# Substitutions in a nanobody designed against a RelE/ParE family toxin

The target was a type II toxin-antitoxin system RelE/ParE family toxin from Leucothrix pacifica.

Target sequence: MKTESVVSYTVTLSEDAFEDLREVAHYIESFAPEKAEMFVGDIIDHFENVLGQFPHSGKLYLKQIRKLTYKKHTAFYIVDDEYRSVEILHVIDLAKPLEERGIDLG

Starting nanobody (VHH), numbered sequentially along the chain: QVQLVESGGGLVQPRGSLRLSCAASGFISRILSVSWYRQAPGKEREMVSTIAIYTDRTNYSDSVKGRFTISRDNAKNTVYLHMNSLKPEDTAVYYCNAKLRRGSPWGQGTQVTVSS

Folding the sequences together gives this model.
Amino acid sequence: MKTESVVSYTVTLSEDAFEDLREVAHYIESFAPEKAEMFVGDIIDHFENVLGQFPHSGKLYLKQIRKLTYKKHTAFYIVDDEYRSVEILHVIDLAKPLEERGIDLG
Amino acid sequence: QVQLVESGGGLVQPRGSLRLSCAASGFISRILSVSWYRQAPGKEREMVSTIAIYTDRTNYSDSVKGRFTISRDNAKNTVYLHMNSLKPEDTAVYYCNAKLRRGSPWGQGTQVTVSS
């Protein structure tokens, strides 16, 4: 996969995205406590790996915000090509009832 | 990758207090938990305390329960070990260790010495 000219983007979580993942972990903990940590780890690893190599692979959602879904969780993110970075703004659990999400996409 | 740097160790009198810091850098969002371990001369490294980053669940060894508190400051990407009521048997090199899905990097350690 990697070539001499391939540049990987730096992927970071906003404070909001970090808290979204904490909410995912707490939700899973309520019914399968032994699985919460590894599930969140899997979600994080996937988004950081994919978006680091393919930052524009997500569907354009609104303005410059893109989205990418993995295991029923959607990362909403922005790409900064000048600094070769991706910032994940939110991670929304689509299986969770909307009223429990408290999501604000600016 | 993930790098950890401990600080805050030193010499302290019995029944004194000390706060250790474990500062994380690199791919810090991948850290699932942070643990403090300690190793006294001639002894095996032992777990002291653990905090899960995404759930805030904490655990303590029996030898430190009620005296030590582990906490986290997300803004500084730092985990603290607040040590109170220190005893000579707490003398050791204290290490922080991060758990990721793959890998478990260690800091280089910080010395805590409790004078008898």

All structures and effects on binding reported here came from computational prediction, not from laboratory measurement.

## 1. Binder positions 32 and 54

Proline in place of Leu32 (CDR1) was evaluated together with arginine in place of Tyr54 (CDR2). This binder was predicted to bind far more weakly than the reference, the best design so far, which at this stage was the starting nanobody.

In the reference, Leu32 lay against target Glu37 and Gly41, while Tyr54 covered a largely hydrophobic helical patch formed by target Phe18, Leu21, Arg22, Val40 and Ile44. The variant could not be placed reliably on the target. Proline may have distorted CDR1, and arginine would have brought a charge into the patch, but the two effects could not be separated. Neither substitution was kept.

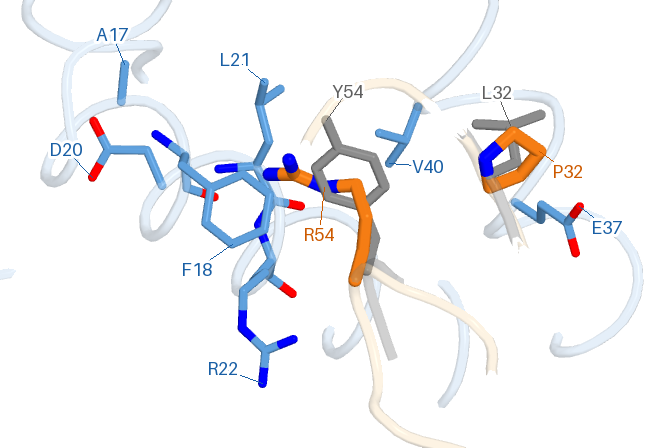
Proline at 32 and arginine at 54, overlaid on the earlier pose near target Phe18, Leu21, Arg22, Glu37 and Val40, with old side chains gray, new ones orange and target residues blue. Each close-up shows one of several predicted models, with close polar atoms joined by dashes; some don't hold up in repeat predictions, and the text doesn't count them.

## 2. Binder positions 32 and 101

With tryptophan in place of Leu32 and threonine in place of Arg101 (CDR3), predicted affinity for the target was much lower than that of the reference.

Arg101 had rested on target Met38, Gly41 and Asp42 and formed a salt bridge with Asp45. Threonine could not supply that charge, and tryptophan may have been too bulky for the space leucine occupied beside target Gly41. No dependable binding pose emerged to show which mattered, and both were discarded.

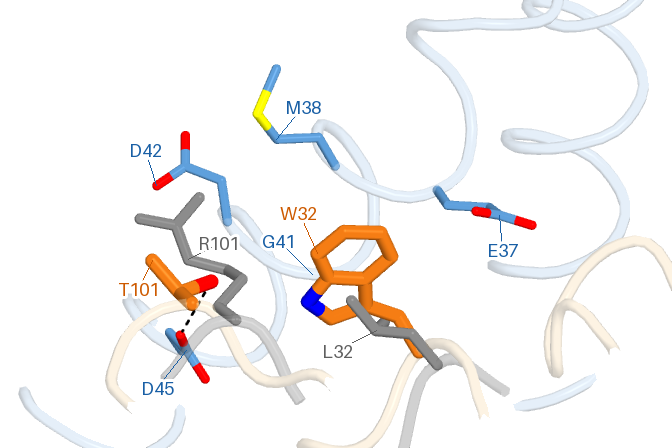
Tryptophan at 32 and threonine at 101, with target Glu37, Met38, Gly41, Asp42 and Asp45.

## 3. Binder position 54

The variant with phenylalanine in place of Tyr54 probably bound less strongly than the reference, according to the prediction.

Phenylalanine touched the same target residues as tyrosine, and binder Arg101 gained some packing against target Asp45, so the contacts did not explain the decline. Because the side chains differ only by a hydroxyl, that group may have helped to position the ring or suited the polar edge of the patch. Tyrosine was retained.

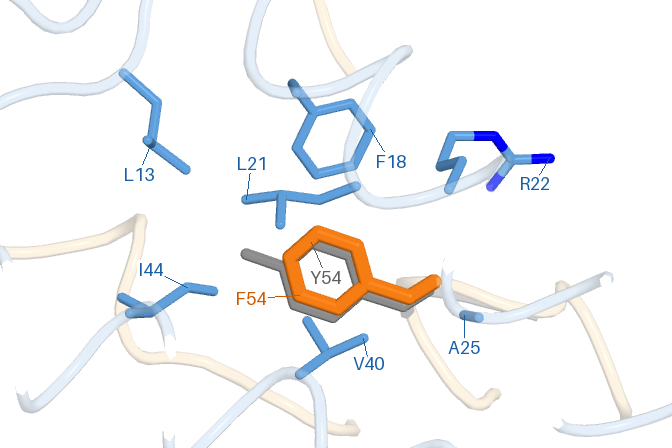
Phenylalanine at 54, with target Phe18, Leu21, Arg22, Val40 and Ile44.

## 4. Binder position 32

Isoleucine was evaluated in place of Leu32. This binder was predicted to bind much more weakly than the reference.

Isoleucine still met target Glu37 but no longer packed against Gly41. A glycine leaves a shallow hollow on a helix surface, and the forked tip of leucine may have fitted it better than an isomer that branches next to the backbone. Shape therefore appeared to matter here, beyond hydrophobicity alone. Leucine stayed.

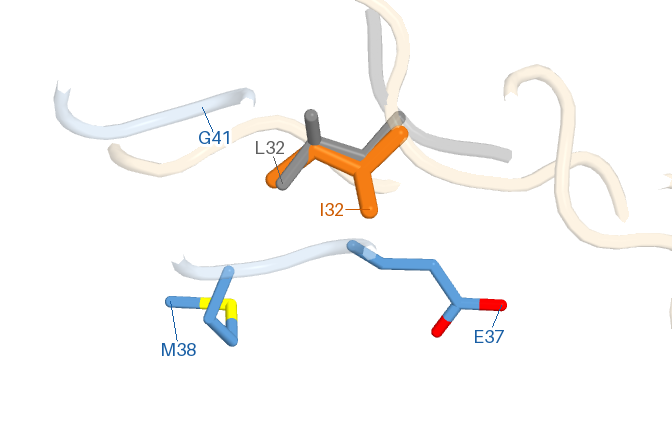
Isoleucine at 32, with target Glu37, Met38 and Gly41.

## 5. Binder position 54

For the variant with alanine in place of Tyr54, computed affinity fell far below that of the reference.

The complex no longer had a well-defined arrangement. A methyl group could not span the target surface from Phe18 to Ile44 as the ring had done, which suggested that Tyr54 anchored the interface. The substitution was dropped.

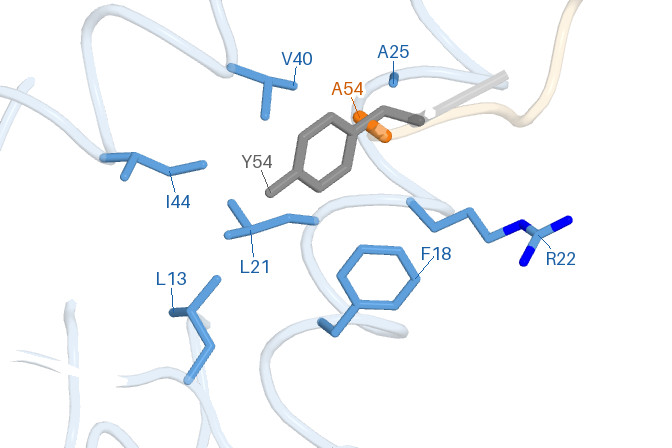
Alanine at 54, with target Phe18, Leu21, Arg22, Val40 and Ile44.

## 6. Binder positions 27 and 99

The variant with tyrosine in place of Phe27 (CDR1) and asparagine in place of Lys99 (CDR3) was expected to bind about as strongly as the reference.

Phe27 had only grazed target Glu48, and tyrosine made no consistent contact. Asparagine gave up the salt bridge from Lys99 to target Glu37, keeping just a marginal contact, while binder Arg101 gained packing on target Asp45. The bridge thus seemed dispensable in this setting, although compensating effects could not be excluded. The reference was left unchanged.

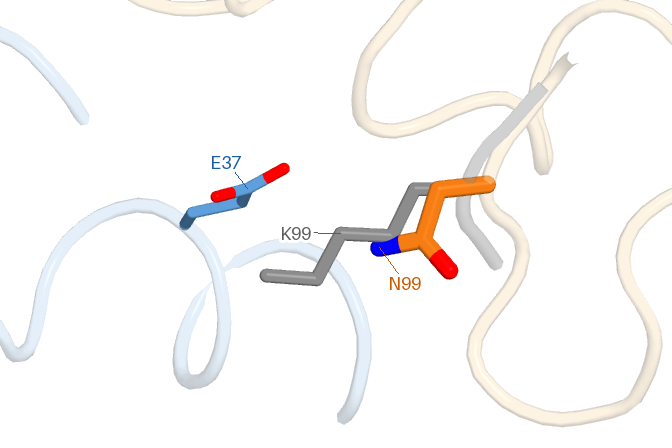
Asparagine at 99, with target Glu37.

## 7. Binder position 101

Phenylalanine was evaluated in place of Arg101. This binder was predicted to bind more strongly than the reference.

The ring lay across target Met38, Gly41, Asp42 and Asp45. Although position 101 lost its salt bridge to Asp45, the neighbouring binder residue Arg102 now packed against that aspartate and paired with its charge. The gain plausibly arose from putting a flat, nonpolar group on the helix while the acid kept a positive partner. This variant became the reference.

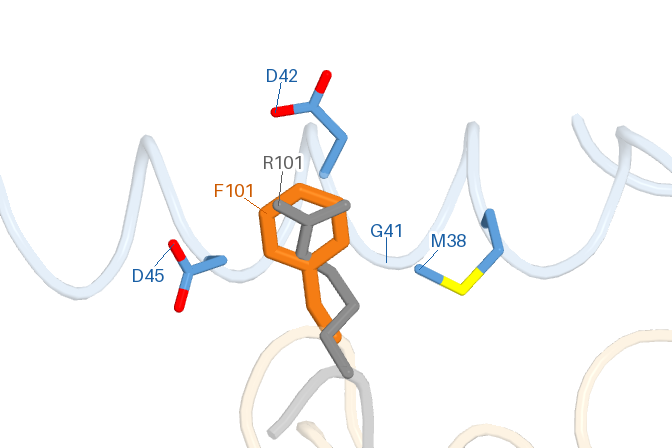
Phenylalanine at 101, with target Met38, Gly41, Asp42 and Asp45.

## 8. Binder positions 56 and 57

With lysine in place of both Asp56 and Arg57 in CDR2, modelled affinity was far lower than that of the reference.

Asp56 had formed a salt bridge with target Arg22, and Arg57 had packed and paired with target Glu29. The variant yielded no trustworthy pose. Lysine at 57 preserved the charge, whereas lysine at 56 reversed it beside an arginine, making repulsion there the likelier, though unproven, cause. Neither was carried forward.

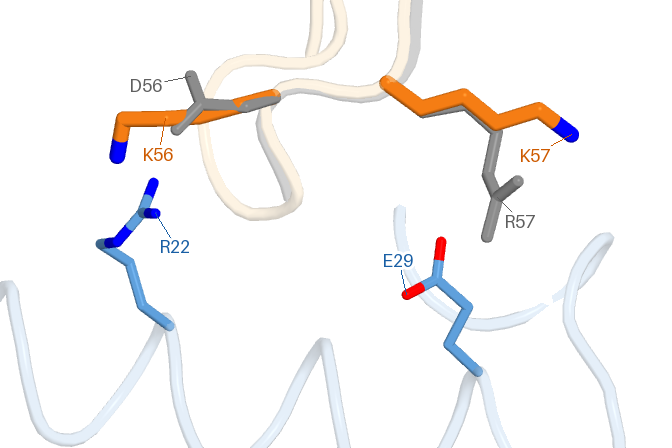
Lysines at 56 and 57, overlaid on the earlier pose beside target Arg22 and Glu29.

## 9. Binder positions 29 and 101

The variant with phenylalanine in place of Ser29 (CDR1) and alanine in place of Phe101 was predicted to bind more tightly than the reference.

Ser29 had touched target Leu13 and hydrogen-bonded to Glu48. Phenylalanine gave up that bond but bridged the target strand at Val11, Thr12 and Leu13 and the helix at Ile44 and Glu48. Meanwhile, Ala101 retained contact only with target Asp45, and binder Arg30 lost its hydrogen bond to target Asn49. The broader packing at 29 may have outweighed these losses, but neither substitution was tested alone. Both entered the reference.

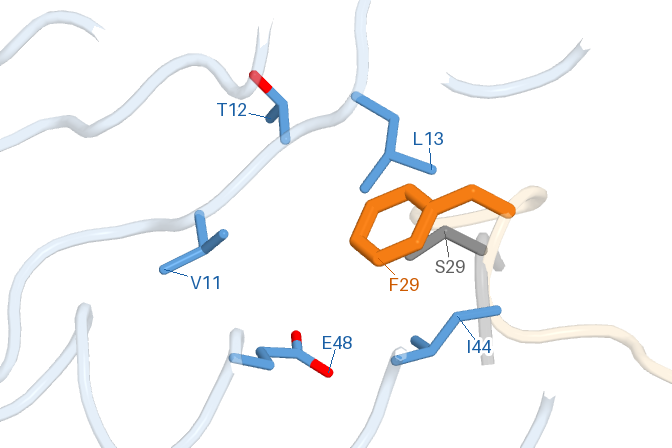
Phenylalanine at 29, with target Val11, Thr12, Leu13, Ile44 and Glu48.

## 10. Binder positions 53 and 54

Methionine in place of Ile53 (CDR2) was evaluated together with asparagine in place of Tyr54. Predicted binding was far weaker than for the reference.

Ile53 had packed on target Phe18 and made a backbone hydrogen bond to Arg22. The variant had no credible placement on the target. A small, polar asparagine was probably a poor match for the hydrophobic patch, in keeping with the alanine result at 54, while the effect of methionine remained unknown. Both were rejected.

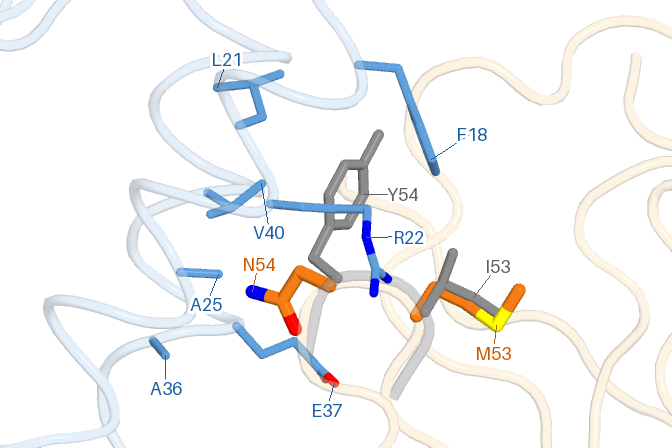
Methionine at 53 and asparagine at 54, overlaid on the earlier pose near target Phe18, Leu21, Arg22 and Val40.

## 11. Binder position 102

For the variant with glutamate in place of Arg102 (CDR3), predicted affinity was lower than that of the reference.

The packing and salt bridge between Arg102 and target Asp45 gave way to two negative charges in close proximity. Replacing attraction with repulsion was the simplest reading of the decline, and arginine was kept.

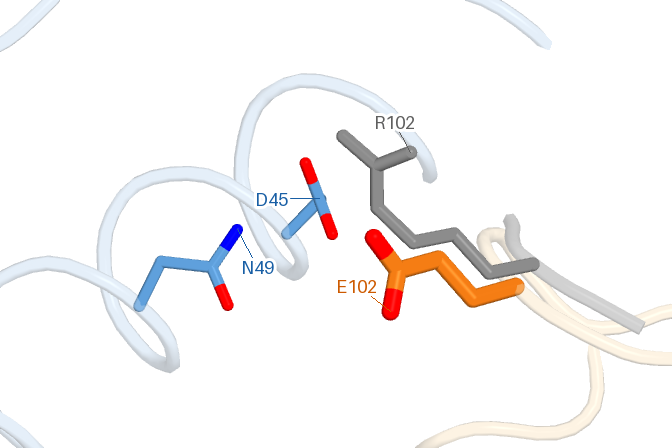
Glutamate at 102, with target Asp45 and Asn49.

## 12. Binder positions 54 and 55

The variant with arginine in place of Tyr54 and serine in place of Thr55 (CDR2) probably bound far less strongly than the reference, as modelled.

Thr55 had rested against target Ala25 and Glu29, and serine lacked its methyl group. As with the earlier variant carrying Arg54, the pose was uncertain. A positive charge in the nonpolar patch, next to target Arg22, was the main suspect, although serine may have contributed. The pair was not adopted.

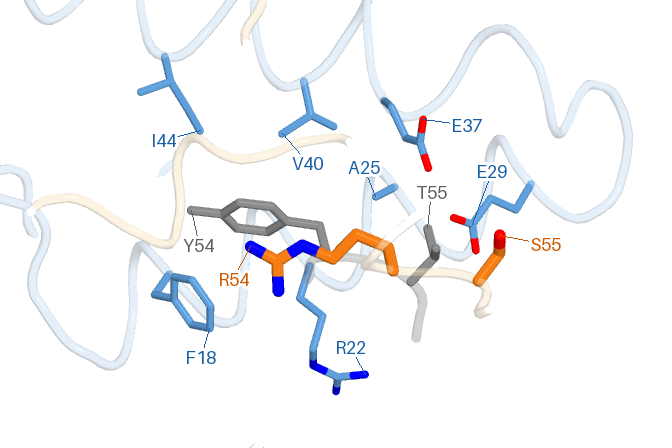
Arginine at 54 and serine at 55, with target Phe18, Arg22, Ala25, Glu29, Val40 and Ile44.

## 13. Binder positions 29 and 32

Isoleucine in place of Phe29 was evaluated together with asparagine in place of Leu32. This binder was expected to bind much more weakly than the reference.

Isoleucine reached the same target residues as phenylalanine, but asparagine only brushed target Glu37 and Gly41. Elsewhere, binder Tyr54 lost its packing on target Arg22, Thr55 left target Ala25, and Lys99 lost its salt bridge to target Glu37. This pattern hinted that Leu32 helped to seat the neighbouring loops, though a cost from Ile29 could not be ruled out. The reference stood.

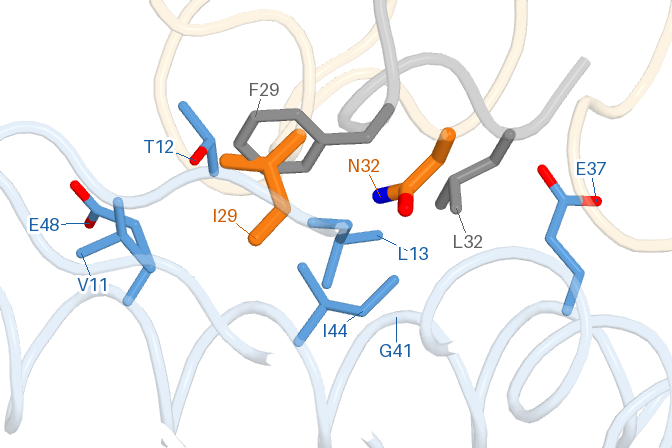
Isoleucine at 29 and asparagine at 32, with target Val11, Leu13, Glu37, Gly41, Ile44 and Glu48.

## 14. Binder positions 33 and 54

With threonine in place of Ser33 (CDR1) and methionine in place of Tyr54, computed affinity was much lower than that of the reference.

Ser33 had made only a glancing contact with target Glu37. No reliable complex was obtained for the variant. Methionine is hydrophobic but flexible, and may have failed to reproduce the flat face of tyrosine; the role of threonine was unresolved. Neither was retained.

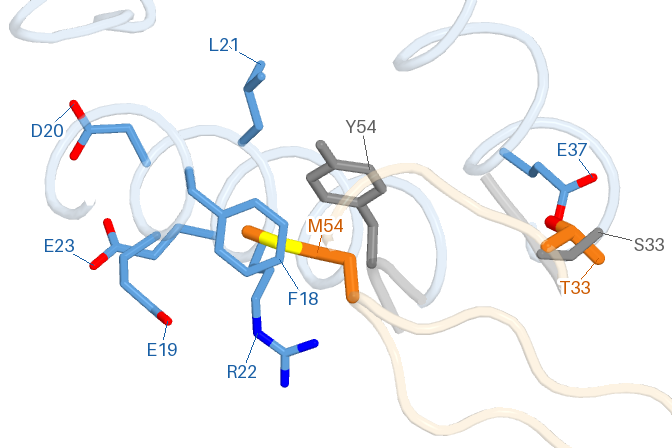
Threonine at 33 and methionine at 54, overlaid on the earlier pose near target Phe18, Leu21, Arg22 and Glu37.

## 15. Binder positions 28 and 52

The variant with threonine in place of Ile28 (CDR1) and glycine in place of Ala52 (CDR2) was predicted to bind more strongly than the reference.

Direct contacts at these positions did not account for the gain: residue 28 had no persistent target partner, and residue 52 only skimmed target Glu37, both before and after. However, binder Tyr54 acquired a backbone hydrogen bond to target His26, and Thr55 exchanged its contact with target Ala25 for Ala36 and Glu37. Glycine may have let CDR2 settle differently, but its effect was not isolated from that of threonine. Both were carried into the reference.

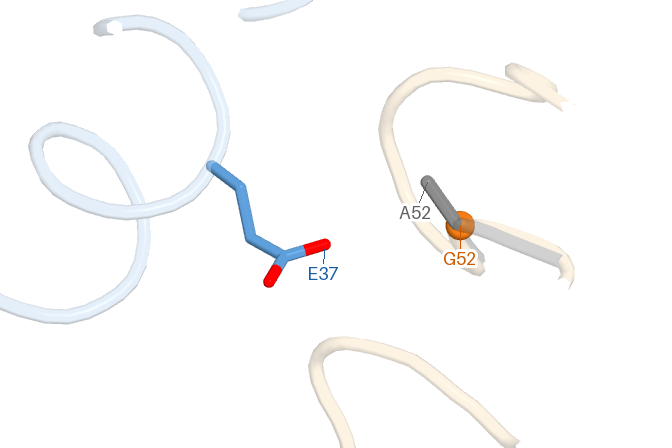
Glycine at 52, with target Glu37.

## 16. Binder positions 30 and 102

Tyrosine was evaluated in place of both Arg30 (CDR1) and Arg102. This binder was predicted to bind more weakly than the reference.

The arginines had formed salt bridges with target Glu48 and Asp45, respectively. Tyr30 packed on target Ile44 and Glu48 and hydrogen-bonded to the backbone of Val11, but binder Phe29 lost its own contacts with Ile44 and Glu48, suggesting competition for that surface. Tyr102 made only faint contact with target Asp45 and Asn49. The new interactions apparently did not offset the lost charge pairs and packing, and both arginines remained.

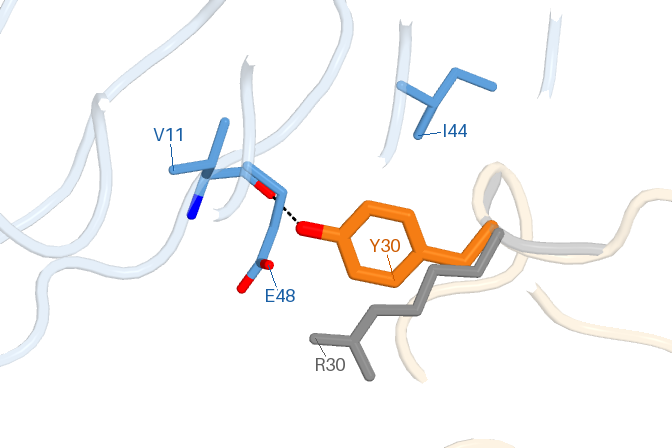
Tyrosine at 30, with target Val11, Ile44 and Glu48.

## 17. Binder position 54

For the variant with leucine in place of Tyr54, predicted affinity was far below that of the reference.

Tyr54 had covered the hydrophobic patch and made the backbone hydrogen bond to target His26; with leucine, no convincing pose was found. Considered alongside the milder decline with phenylalanine, this suggested that the site required a broad aromatic ring and not merely a nonpolar side chain. Leucine was not adopted.

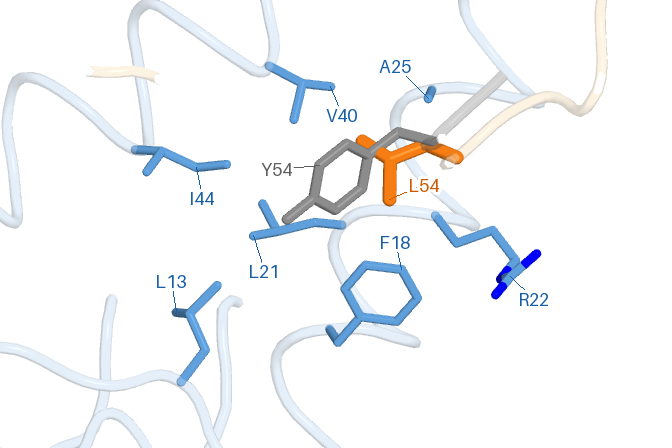
Leucine at 54, with target Phe18, Leu21, Arg22, Val40 and Ile44.

## Final design and target preferences

The best design overall was variant 15, with threonine in place of Ile28, phenylalanine in place of Ser29, glycine in place of Ala52 and alanine in place of Arg101. It was predicted to bind far more strongly than the starting nanobody, and its interface was modelled with confidence.

Final sequence: QVQLVESGGGLVQPRGSLRLSCAASGFTFRILSVSWYRQAPGKEREMVSTIGIYTDRTNYSDSVKGRFTISRDNAKNTVYLHMNSLKPEDTAVYYCNAKLARGSPWGQGTQVTVSS

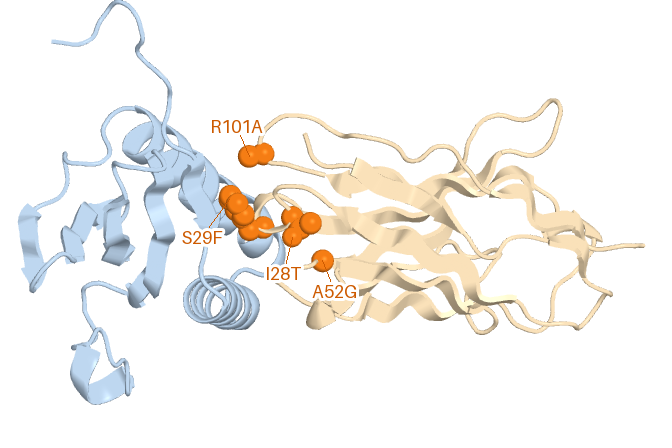
The final complex, with the target pale blue, the binder pale orange and side chains that differ from the start shown as orange spheres.

The predictions favored a nonpolar core built on binder Tyr54, covering target Phe18, Leu21, Arg22, Val40 and Ile44, and binder Leu32, fitted against target Glu37 and Gly41. Every variant that altered either position fared worse, even with the conservative phenylalanine at 54 or isoleucine at 32. The best designs extended this core with Phe29 between the target strand and helix, and glycine at 52, introduced with Thr28, accompanied additional CDR2 contacts.

Around the core, the predictions favored complementary charges: binder Arg30 opposite target Glu48, Arg102 opposite Asp45, Asp56 opposite Arg22 and Arg57 opposite Glu29, although only Arg102 was tested alone. Lys99 appeared less important, and position 101 did not need a charge when Arg102 paired with target Asp45. The changes to avoid were loss of the aromatic ring at 54, a different shape at 32, and charge reversal at 102 or, probably, at 56.